Target: Polymerase nucleotidyl transferase domain-containing protein

Target sequence: MLTHDLIQAAVQKLVALAHPTRVILFGSYARGEAGEDSDIDLLVVEPRVENRGAEMVRLRRAIGRVGTGVDVLVYSEEEVARRGQVPGTVIYWALREGKTLYDARA

Starting nanobody, numbered sequentially along the chain: QLQLVESGGGLVQPGGSLRLSCEASGFTSSILAMGWYRQAPGKQRELVAFISNDGIANYADSVKGRFTISRDNAKNTVYLQMNSLRPEDTAIYYCAAHVFEGFKFYRYWGKGTPVTVSS

Computed backbone of the complex, before any changes:
């Protein structure tokens, strides 16, 4: 096992399944503070999102277990632009602390 | 040397067709997705079509139903079939490869191939 291999596999699935504009790693793994019980936290930004809850379930189920838990948050580009400047939100901290794993924006 | 080489651009009349090709060479790691962006004069570059290494394609709304992206894994090449071309499709078309290697994301670009749609 290598943590990078697990994250690589998750990113590959997300790109194929969601065609995201961005995938951002955040939380303990992005900070280098992950322990044995830590989930991999991923922010998946899509061009449009009609039903966030359903999309999050769909992506989480498709990724499954890759040796550790994977937590997926889904937002549209518009939501990220609007909410990403609001301190204290998950989006704000993901953009500030996170590591870009995929970026298809022009 | 990591290279993306486009071909197939040119001048075509409205309603015509073109087929763009992009061959990737020198890549030792897995490419997550390949595809096409375009940039018209005076406008921002925009995503046109992308295909993942699983073969799943995604298209900009403006080209859906007219453009088809496909992939030949044996040649590490992607194609963009452009049908029913319109003057607004006039742009420089750039091949791009999205790579995630060594825990870093990289975007590689071709030099671009111009497409002009004009009577």
């Amino acid at each position: 096992m290598l943590t990078h291999d697990l994250i690589q596999a998750a990113v590959q699935k997300l790109v194929a399944l969601a065609h995201p504009t961005r995938v951002i790693l955040f939380g303990s793994y992005a900070r280098g503070e992950a322990g044995e019980d830590s989930d991999i936290d991923l922010l998946v930004v899509e061009p449009r999102v009609e039903n966030r809850g359903a999309e999050m379930v769909r992506l989480r189920r498709a990724i499954g277990r890759v040796g550790t838990g994977v937590d997926v948050l889904v937002y549209s580009e518009e939501e990220v632009a609007r909410r990403g400047q609001v301190p204290g939100t998950v989006i704000y901290w993901a953009l500030r602390e996170g590591k870009t794993l995929y970026d298809a924006r022009a | 040397q990591l290279q993306l080489v486009e071909s197939g651009g040119g001048l075509v009349q409205p309603g015509g067709s073109l087929r763009l090709s992009c061959e990737a060479s020198g890549f030792t790691s897995s490419i997550l997705a390949m595809g096409w962006y375009r940039q018209a004069p005076g406008k921002q570059r925009e995503l046109v079509a992308f295909i993942s290494n699983d073969g799943i394609a995604n298209y900009a709304d403006s080209v859906k139903g007219r453009f088809t992206i496909s992939r030949d894994n044996a040649k590490n090449t992607v194609y963009l079939q452009m049908n029913s071309l319109r003057p607004e499709d006039t742009a420089i078309y750039y091949c791009a490869a999205h790579v995630f290697e060594g825990f870093k994301f990289y975007r590689y670009w071709g030099k671009g191939t111009p497409v002009t749609v004009s009577s």

Every structure and binding outcome here comes from a computed prediction of the interface, not from measurement.

## Design 1: Position 105

What happens when the binder's CDR3 loop takes the substitution phenylalanine 105 to asparagine?

Prediction: Predicted affinity decreases sharply. Binder Phe105 lies against Leu101, Tyr102 and Asp103 on a target strand, whereas the asparagine variant cannot be placed reliably on the target. A small amide probably cannot replace the ring's broad nonpolar surface. The starting nanobody remains the template, the best design so far, on which the next substitution is made.

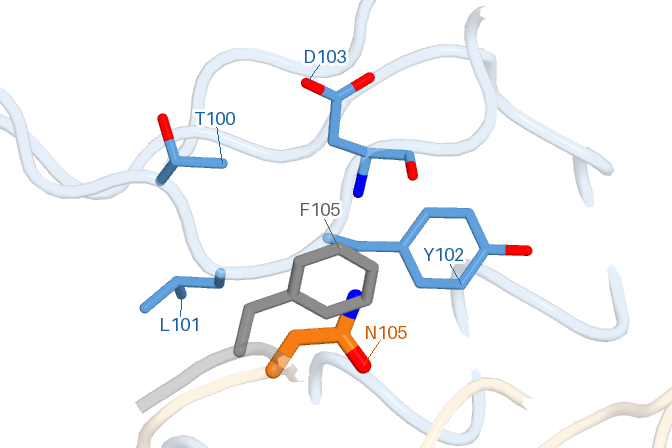
Phenylalanine 105 to asparagine, laid onto the template's pose, with the old side chain gray, the new one orange, and target Thr100, Leu101, Tyr102 and Asp103 blue. Only one of the repeated predictions is pictured each time, with dashes for its possible hydrogen bonds; some don't hold up in repeat predictions, and the text doesn't count them.

## Design 2: Position 58

How does the binder respond to changing asparagine 58 to leucine in CDR2?

Prediction: Predicted binding is weaker. Binder Asn58 rests against His19 in a target loop, and with leucine the model finds no dependable arrangement. The side chains are similar in size, so polarity or shape may matter beside this histidine. Asn58 stays.

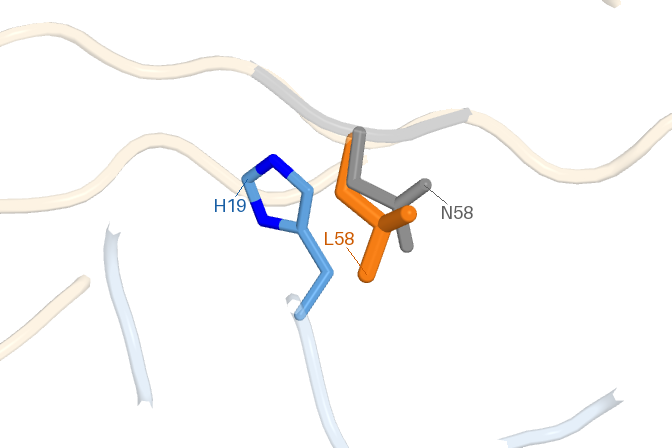
Asparagine 58 to leucine, laid onto the template's pose beside target His19.

## Design 3: Position 103

What is the effect of changing phenylalanine 103 to leucine in CDR3?

Prediction: Predicted affinity increases. Binder Phe103 touches target His4, Ile7, Leu25 and Lys99. Leucine keeps the packing against the helix residues His4 and Ile7, along with a backbone hydrogen bond to Lys99. Elsewhere, binder Arg107 gains a hydrogen bond to the backbone of target Asp103, while binder Asp54 loses contact with target Ala16. A smaller hydrophobic side chain may let the loop settle more comfortably despite touching fewer residues. This design becomes the template.

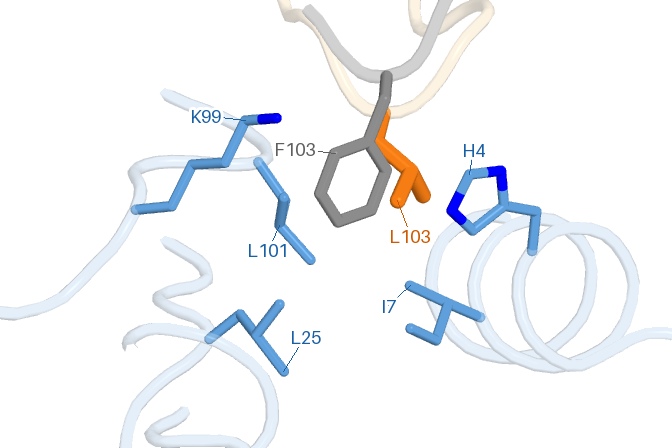
Phenylalanine 103 to leucine among target His4, Ile7, Leu25, Lys99 and Leu101.

## Design 4: Position 101

What follows from a charge reversal in CDR3, glutamate 101 to arginine?

Prediction: Predicted binding is much weaker. Binder Glu101 only grazes target Gln8, yet the arginine variant has no credible modelled placement. That faint contact does not explain the loss, though charge or loop shape could contribute. The template keeps Glu101.

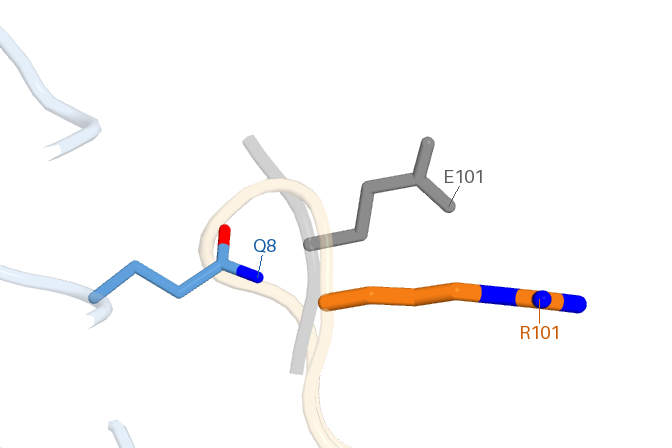
Glutamate 101 to arginine near target Gln8.

## Design 5: Position 56

Does changing isoleucine 56 to leucine in CDR2 make a difference?

Prediction: Yes, predicted affinity decreases greatly. Binder Ile56 contacts both Ala16 and His19 of the target, while leucine retains only Ala16. These side chains differ just in where they branch, which suggests that a shape able to engage His19 matters more than hydrophobicity alone. The template is unchanged.

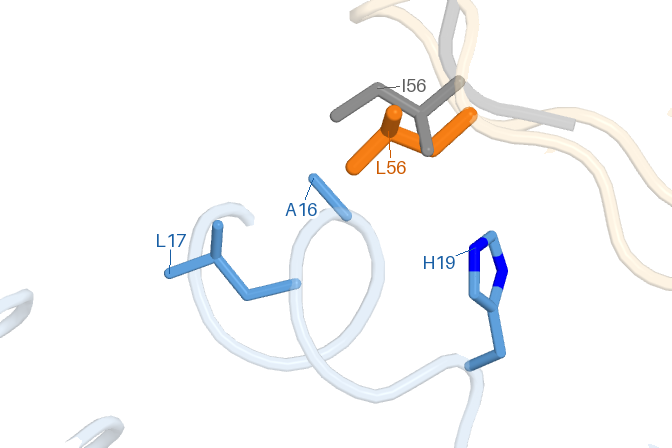
Isoleucine 56 to leucine beside target Ala16, Leu17 and His19.

## Design 6: Position 102

How does the design fare with glycine 102 to alanine in CDR3?

Prediction: Predicted affinity decreases. Both residues make only glancing contact with target Gln8, so the contacts offer no explanation. Glycine permits backbone angles that are unfavorable for alanine, and the loop may rely on that freedom. Gly102 is retained.

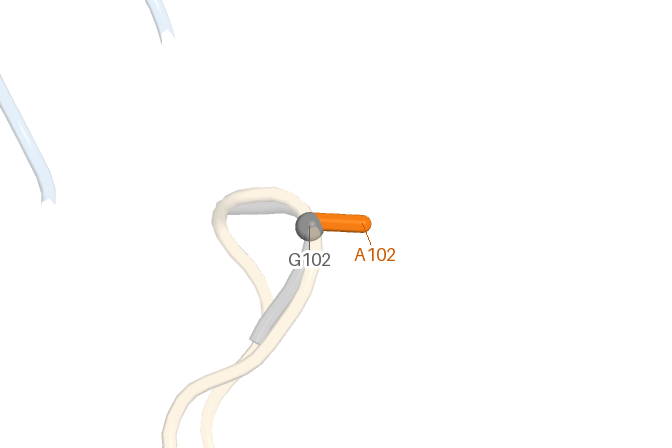
Glycine 102 to alanine, with no target residue close enough to be drawn.

## Design 7: Position 32

What does changing leucine 32 to tyrosine do in CDR1?

Prediction: It makes predicted binding far weaker. In the template, binder Leu32 touches Gln12 and Val15 on a target helix and Tyr102 on a target strand. With tyrosine, the binder's placement becomes uncertain, perhaps because the long, rigid side chain cannot fit where helix and strand meet. Leu32 stays.

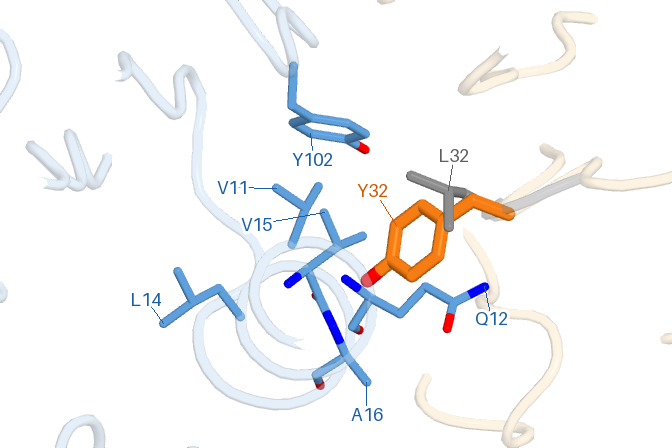
Leucine 32 to tyrosine, laid onto the template's pose near target residues including Gln12, Val15 and Tyr102.

## Design 8: Position 52

What would you expect from serine 52 to aspartate in CDR2?

Prediction: Predicted affinity decreases steeply. Binder Ser52 sits against target Ala16, and the aspartate variant yields no trustworthy complex. Alanine's methyl group cannot compensate a charge, so pressing a larger, strongly hydrated carboxylate against it is probably costly. The substitution is dropped.

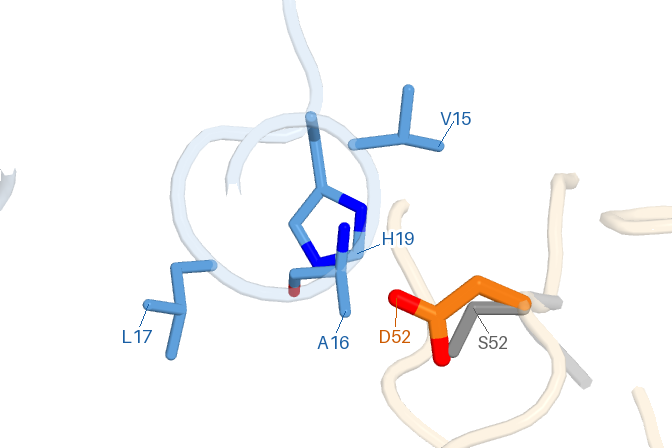
Serine 52 to aspartate, laid onto the template's pose beside target Val15, Ala16, Leu17 and His19.

## Design 9: Position 57

How does alanine 57 to asparagine in CDR2 compare with the template?

Prediction: Predicted binding is weaker. Either side chain leaves this position just brushing target His19, and binder Asp54 regains its contact with target Ala16. These contacts do not account for the decline, but they show that an added contact need not improve a design. Ala57 remains.

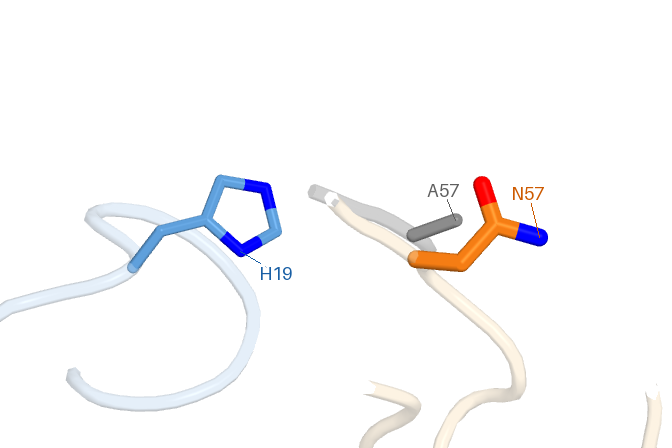
Alanine 57 to asparagine near target His19.

## Design 10: Position 98

What happens when CDR3 takes the substitution histidine 98 to leucine?

Prediction: There is a large decrease in predicted affinity. Binder His98 forms a hydrogen bond with target Tyr102 and nestles against both Tyr102 and Ala104. The leucine variant has no well-defined bound position. Leucine offers neither a flat ring nor a side-chain hydrogen bond, and either loss could matter. The template keeps His98.

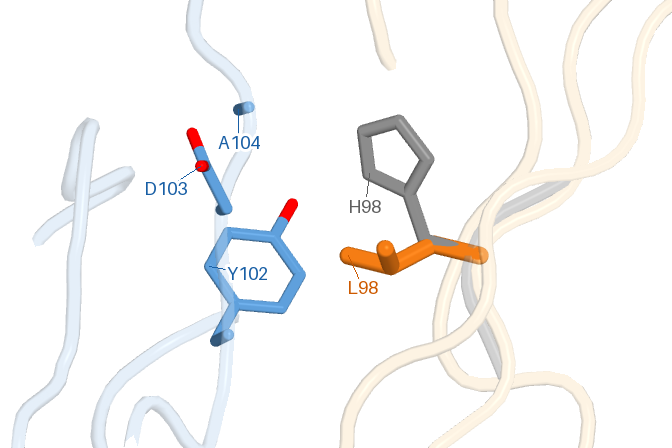
Histidine 98 to leucine, laid onto the template's pose beside target Tyr102, Asp103 and Ala104.

## Design 11: Position 105

What is the result of changing phenylalanine 105 to serine in CDR3?

Prediction: Predicted binding becomes much weaker. The phenyl ring spans target Leu101, Tyr102 and Asp103, and with serine no reliable complex emerges. As with asparagine, a small polar group probably leaves this stretch of strand uncovered. Phe105 stays.

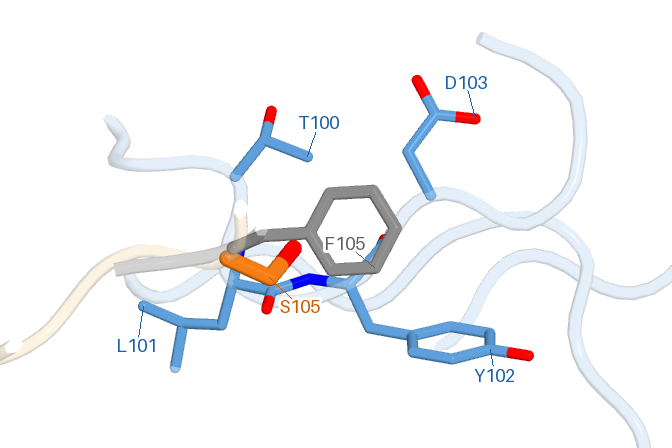
Phenylalanine 105 to serine beside target Thr100, Leu101, Tyr102 and Asp103.

## Design 12: Position 98

How does the binder fare with histidine 98 to asparagine in CDR3?

Prediction: Predicted affinity decreases sharply. The model no longer settles on a bound arrangement. Asparagine can sometimes mimic histidine's hydrogen bonding, but it is shorter and has no ring to lay against target Tyr102 and Ala104. Together with the leucine result, this suggests that the site needs histidine's shape and polarity together. The template is unchanged.

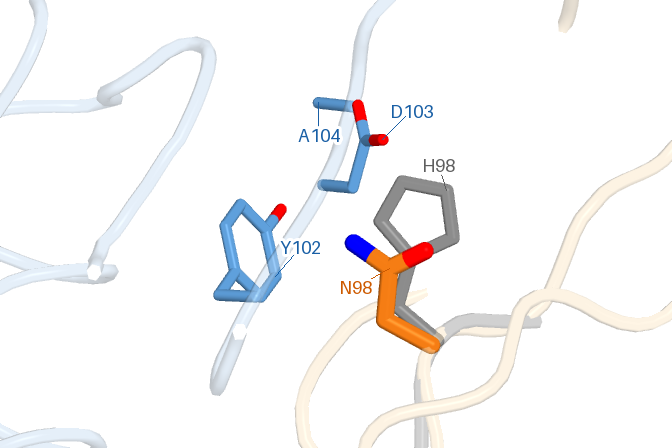
Histidine 98 to asparagine, laid onto the template's pose near target Tyr102, Asp103 and Ala104.

## Design 13: Position 105

What follows from changing phenylalanine 105 to aspartate in CDR3?

Prediction: Predicted binding is far weaker. The variant cannot be positioned with confidence. It removes the ring that covers target Leu101 and Tyr102 and would put a negative charge near target Asp103, so repulsion may add to the loss of packing. Phe105 is kept.

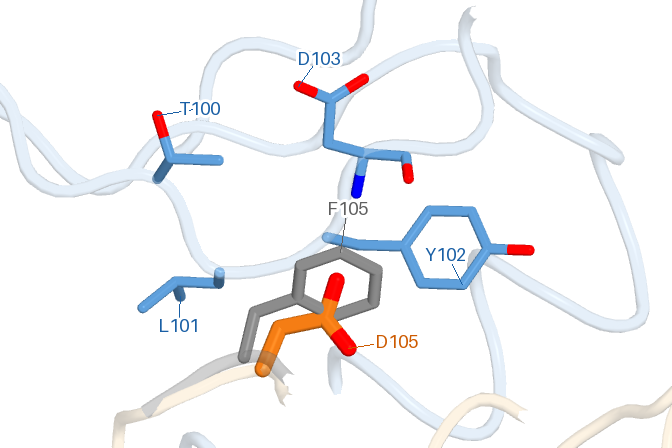
Phenylalanine 105 to aspartate, laid onto the template's pose beside target Thr100, Leu101, Tyr102 and Asp103.

## Design 14: Position 105

What would you expect from phenylalanine 105 to tyrosine in CDR3?

Prediction: Predicted affinity decreases greatly. Tyrosine preserves the ring that meets target Leu101, Tyr102 and Asp103, yet gives no dependable complex. Its hydroxyl may crowd the site or become buried without a partner. Taken together, the four replacements suggest a need for a large, nonpolar side chain, and the template retains Phe105.

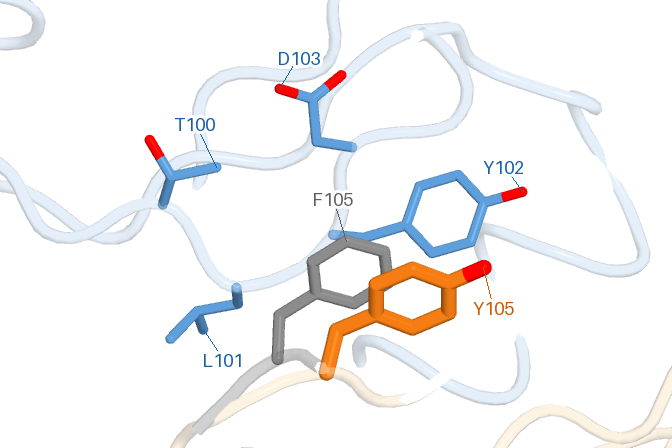
Phenylalanine 105 to tyrosine next to target Thr100, Leu101, Tyr102 and Asp103.

## Design 15: Position 103

What does changing leucine 103 to tyrosine do in CDR3?

Prediction: It leaves predicted binding much weaker. Binder Leu103 leans on target His4 and Ile7 and makes a backbone hydrogen bond to Lys99, while the tyrosine variant's placement is unresolved. Leucine ranks above phenylalanine here and far above tyrosine, suggesting that the site favors modest, nonpolar bulk. Leu103 stays.

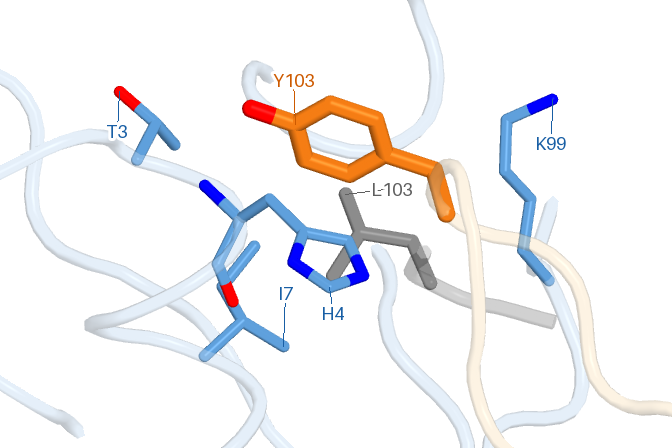
Leucine 103 to tyrosine among target Thr3, His4, Ile7 and Lys99.

## Design 16: Position 56

How does the binder respond to changing isoleucine 56 to serine in CDR2?

Prediction: Predicted binding is stronger. Binder Ile56 simply rests against target Ala16 and His19. Serine still touches Ala16 and adds hydrogen bonds to its backbone and to His19. A small hydroxyl seems well suited to the polar groups available where the target's helix gives way to a loop. This design, carrying Ser56 and Leu103, becomes the template.

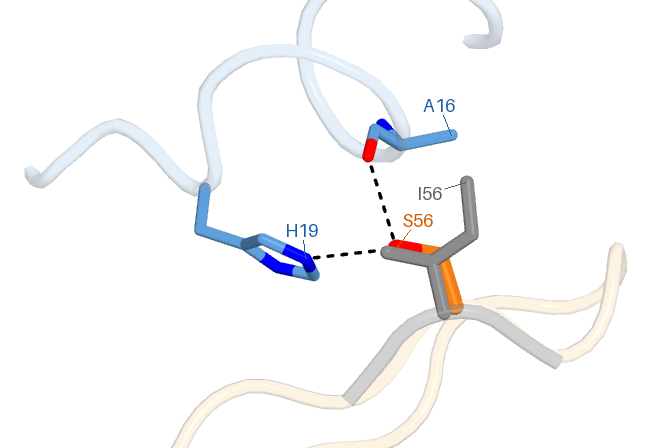
Isoleucine 56 to serine beside target Ala16 and His19.

## Design 17: Position 107

What is the effect of changing arginine 107 to asparagine in CDR3?

Prediction: Predicted affinity decreases steeply. Binder Arg107 forms hydrogen bonds to the backbone of target Asp103 and Arg105, and the asparagine variant lacks a convincing bound structure. Asparagine can also donate hydrogen bonds, but it is probably too short to bridge these sites. Arg107 remains.

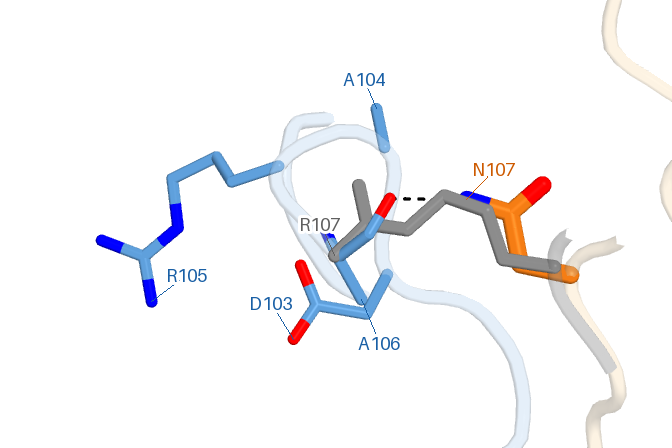
Arginine 107 to asparagine near target Asp103, Ala104, Arg105 and Ala106.

## Design 18: Position 104

How does lysine 104 to tyrosine in CDR3 compare with the template?

Prediction: Predicted binding is far weaker. Binder Lys104 scarcely reaches target Lys99. Tyrosine lies against target Thr100 and Leu101, but the binder now sits differently on the target. The new packing may come at the expense of a better overall fit. The template keeps Lys104.

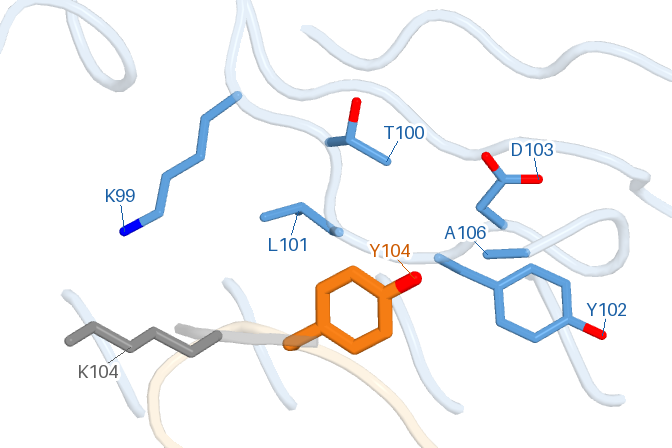
Lysine 104 to tyrosine with target Lys99, Thr100, Leu101, Tyr102, Asp103 and Ala106.

## What the predictions favor

The best design overall is Design 16, which combines isoleucine 56 to serine with phenylalanine 103 to leucine. Its predicted binding is much stronger than that of the starting nanobody, and its interface is modelled with moderate confidence.

Final sequence: QLQLVESGGGLVQPGGSLRLSCEASGFTSSILAMGWYRQAPGKQRELVAFISNDGSANYADSVKGRFTISRDNAKNTVYLQMNSLRPEDTAIYYCAAHVFEGLKFYRYWGKGTPVTVSS

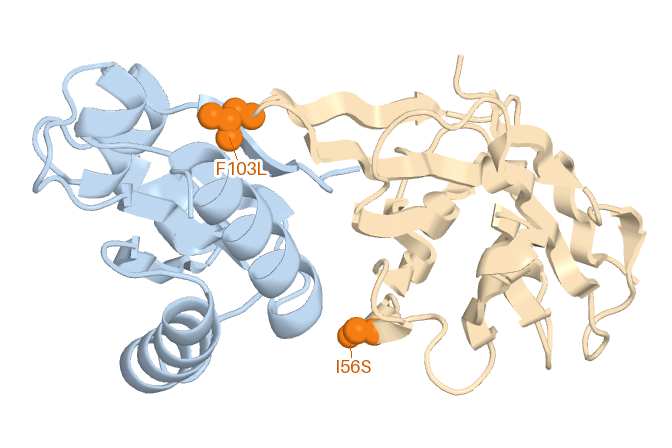
The whole final complex, with the target pale blue, the binder pale orange, and the substituted binder side chains Ser56 and Leu103 as orange spheres.

CDR3 carries much of the modelled interface. Along the target's last strand and tail, the predictions favor a nonpolar ring at binder position 105, a hydrogen-bonding histidine at 98 and arginine's long reach at 107. Against the target's first helix, they favor leucine at binder positions 32 and 103. In CDR2, they favor compact, uncharged polar residues facing target Ala16 and His19: Ser52, Ser56 and Asn58. Binder Phe100, Tyr37 and Asp61 also make contacts, the last a salt bridge with target Arg48, but no substitution tests their importance.

The predictions disfavor tyrosine at binder positions 32, 103, 104 and 105, small polar or acidic residues at 105, aspartate at 52, and leucine at 56 or 58. They also favor keeping binder Ala57, Glu101, Gly102 and Lys104, where the replacements tried weaken predicted binding even though the original residues hardly contact the target.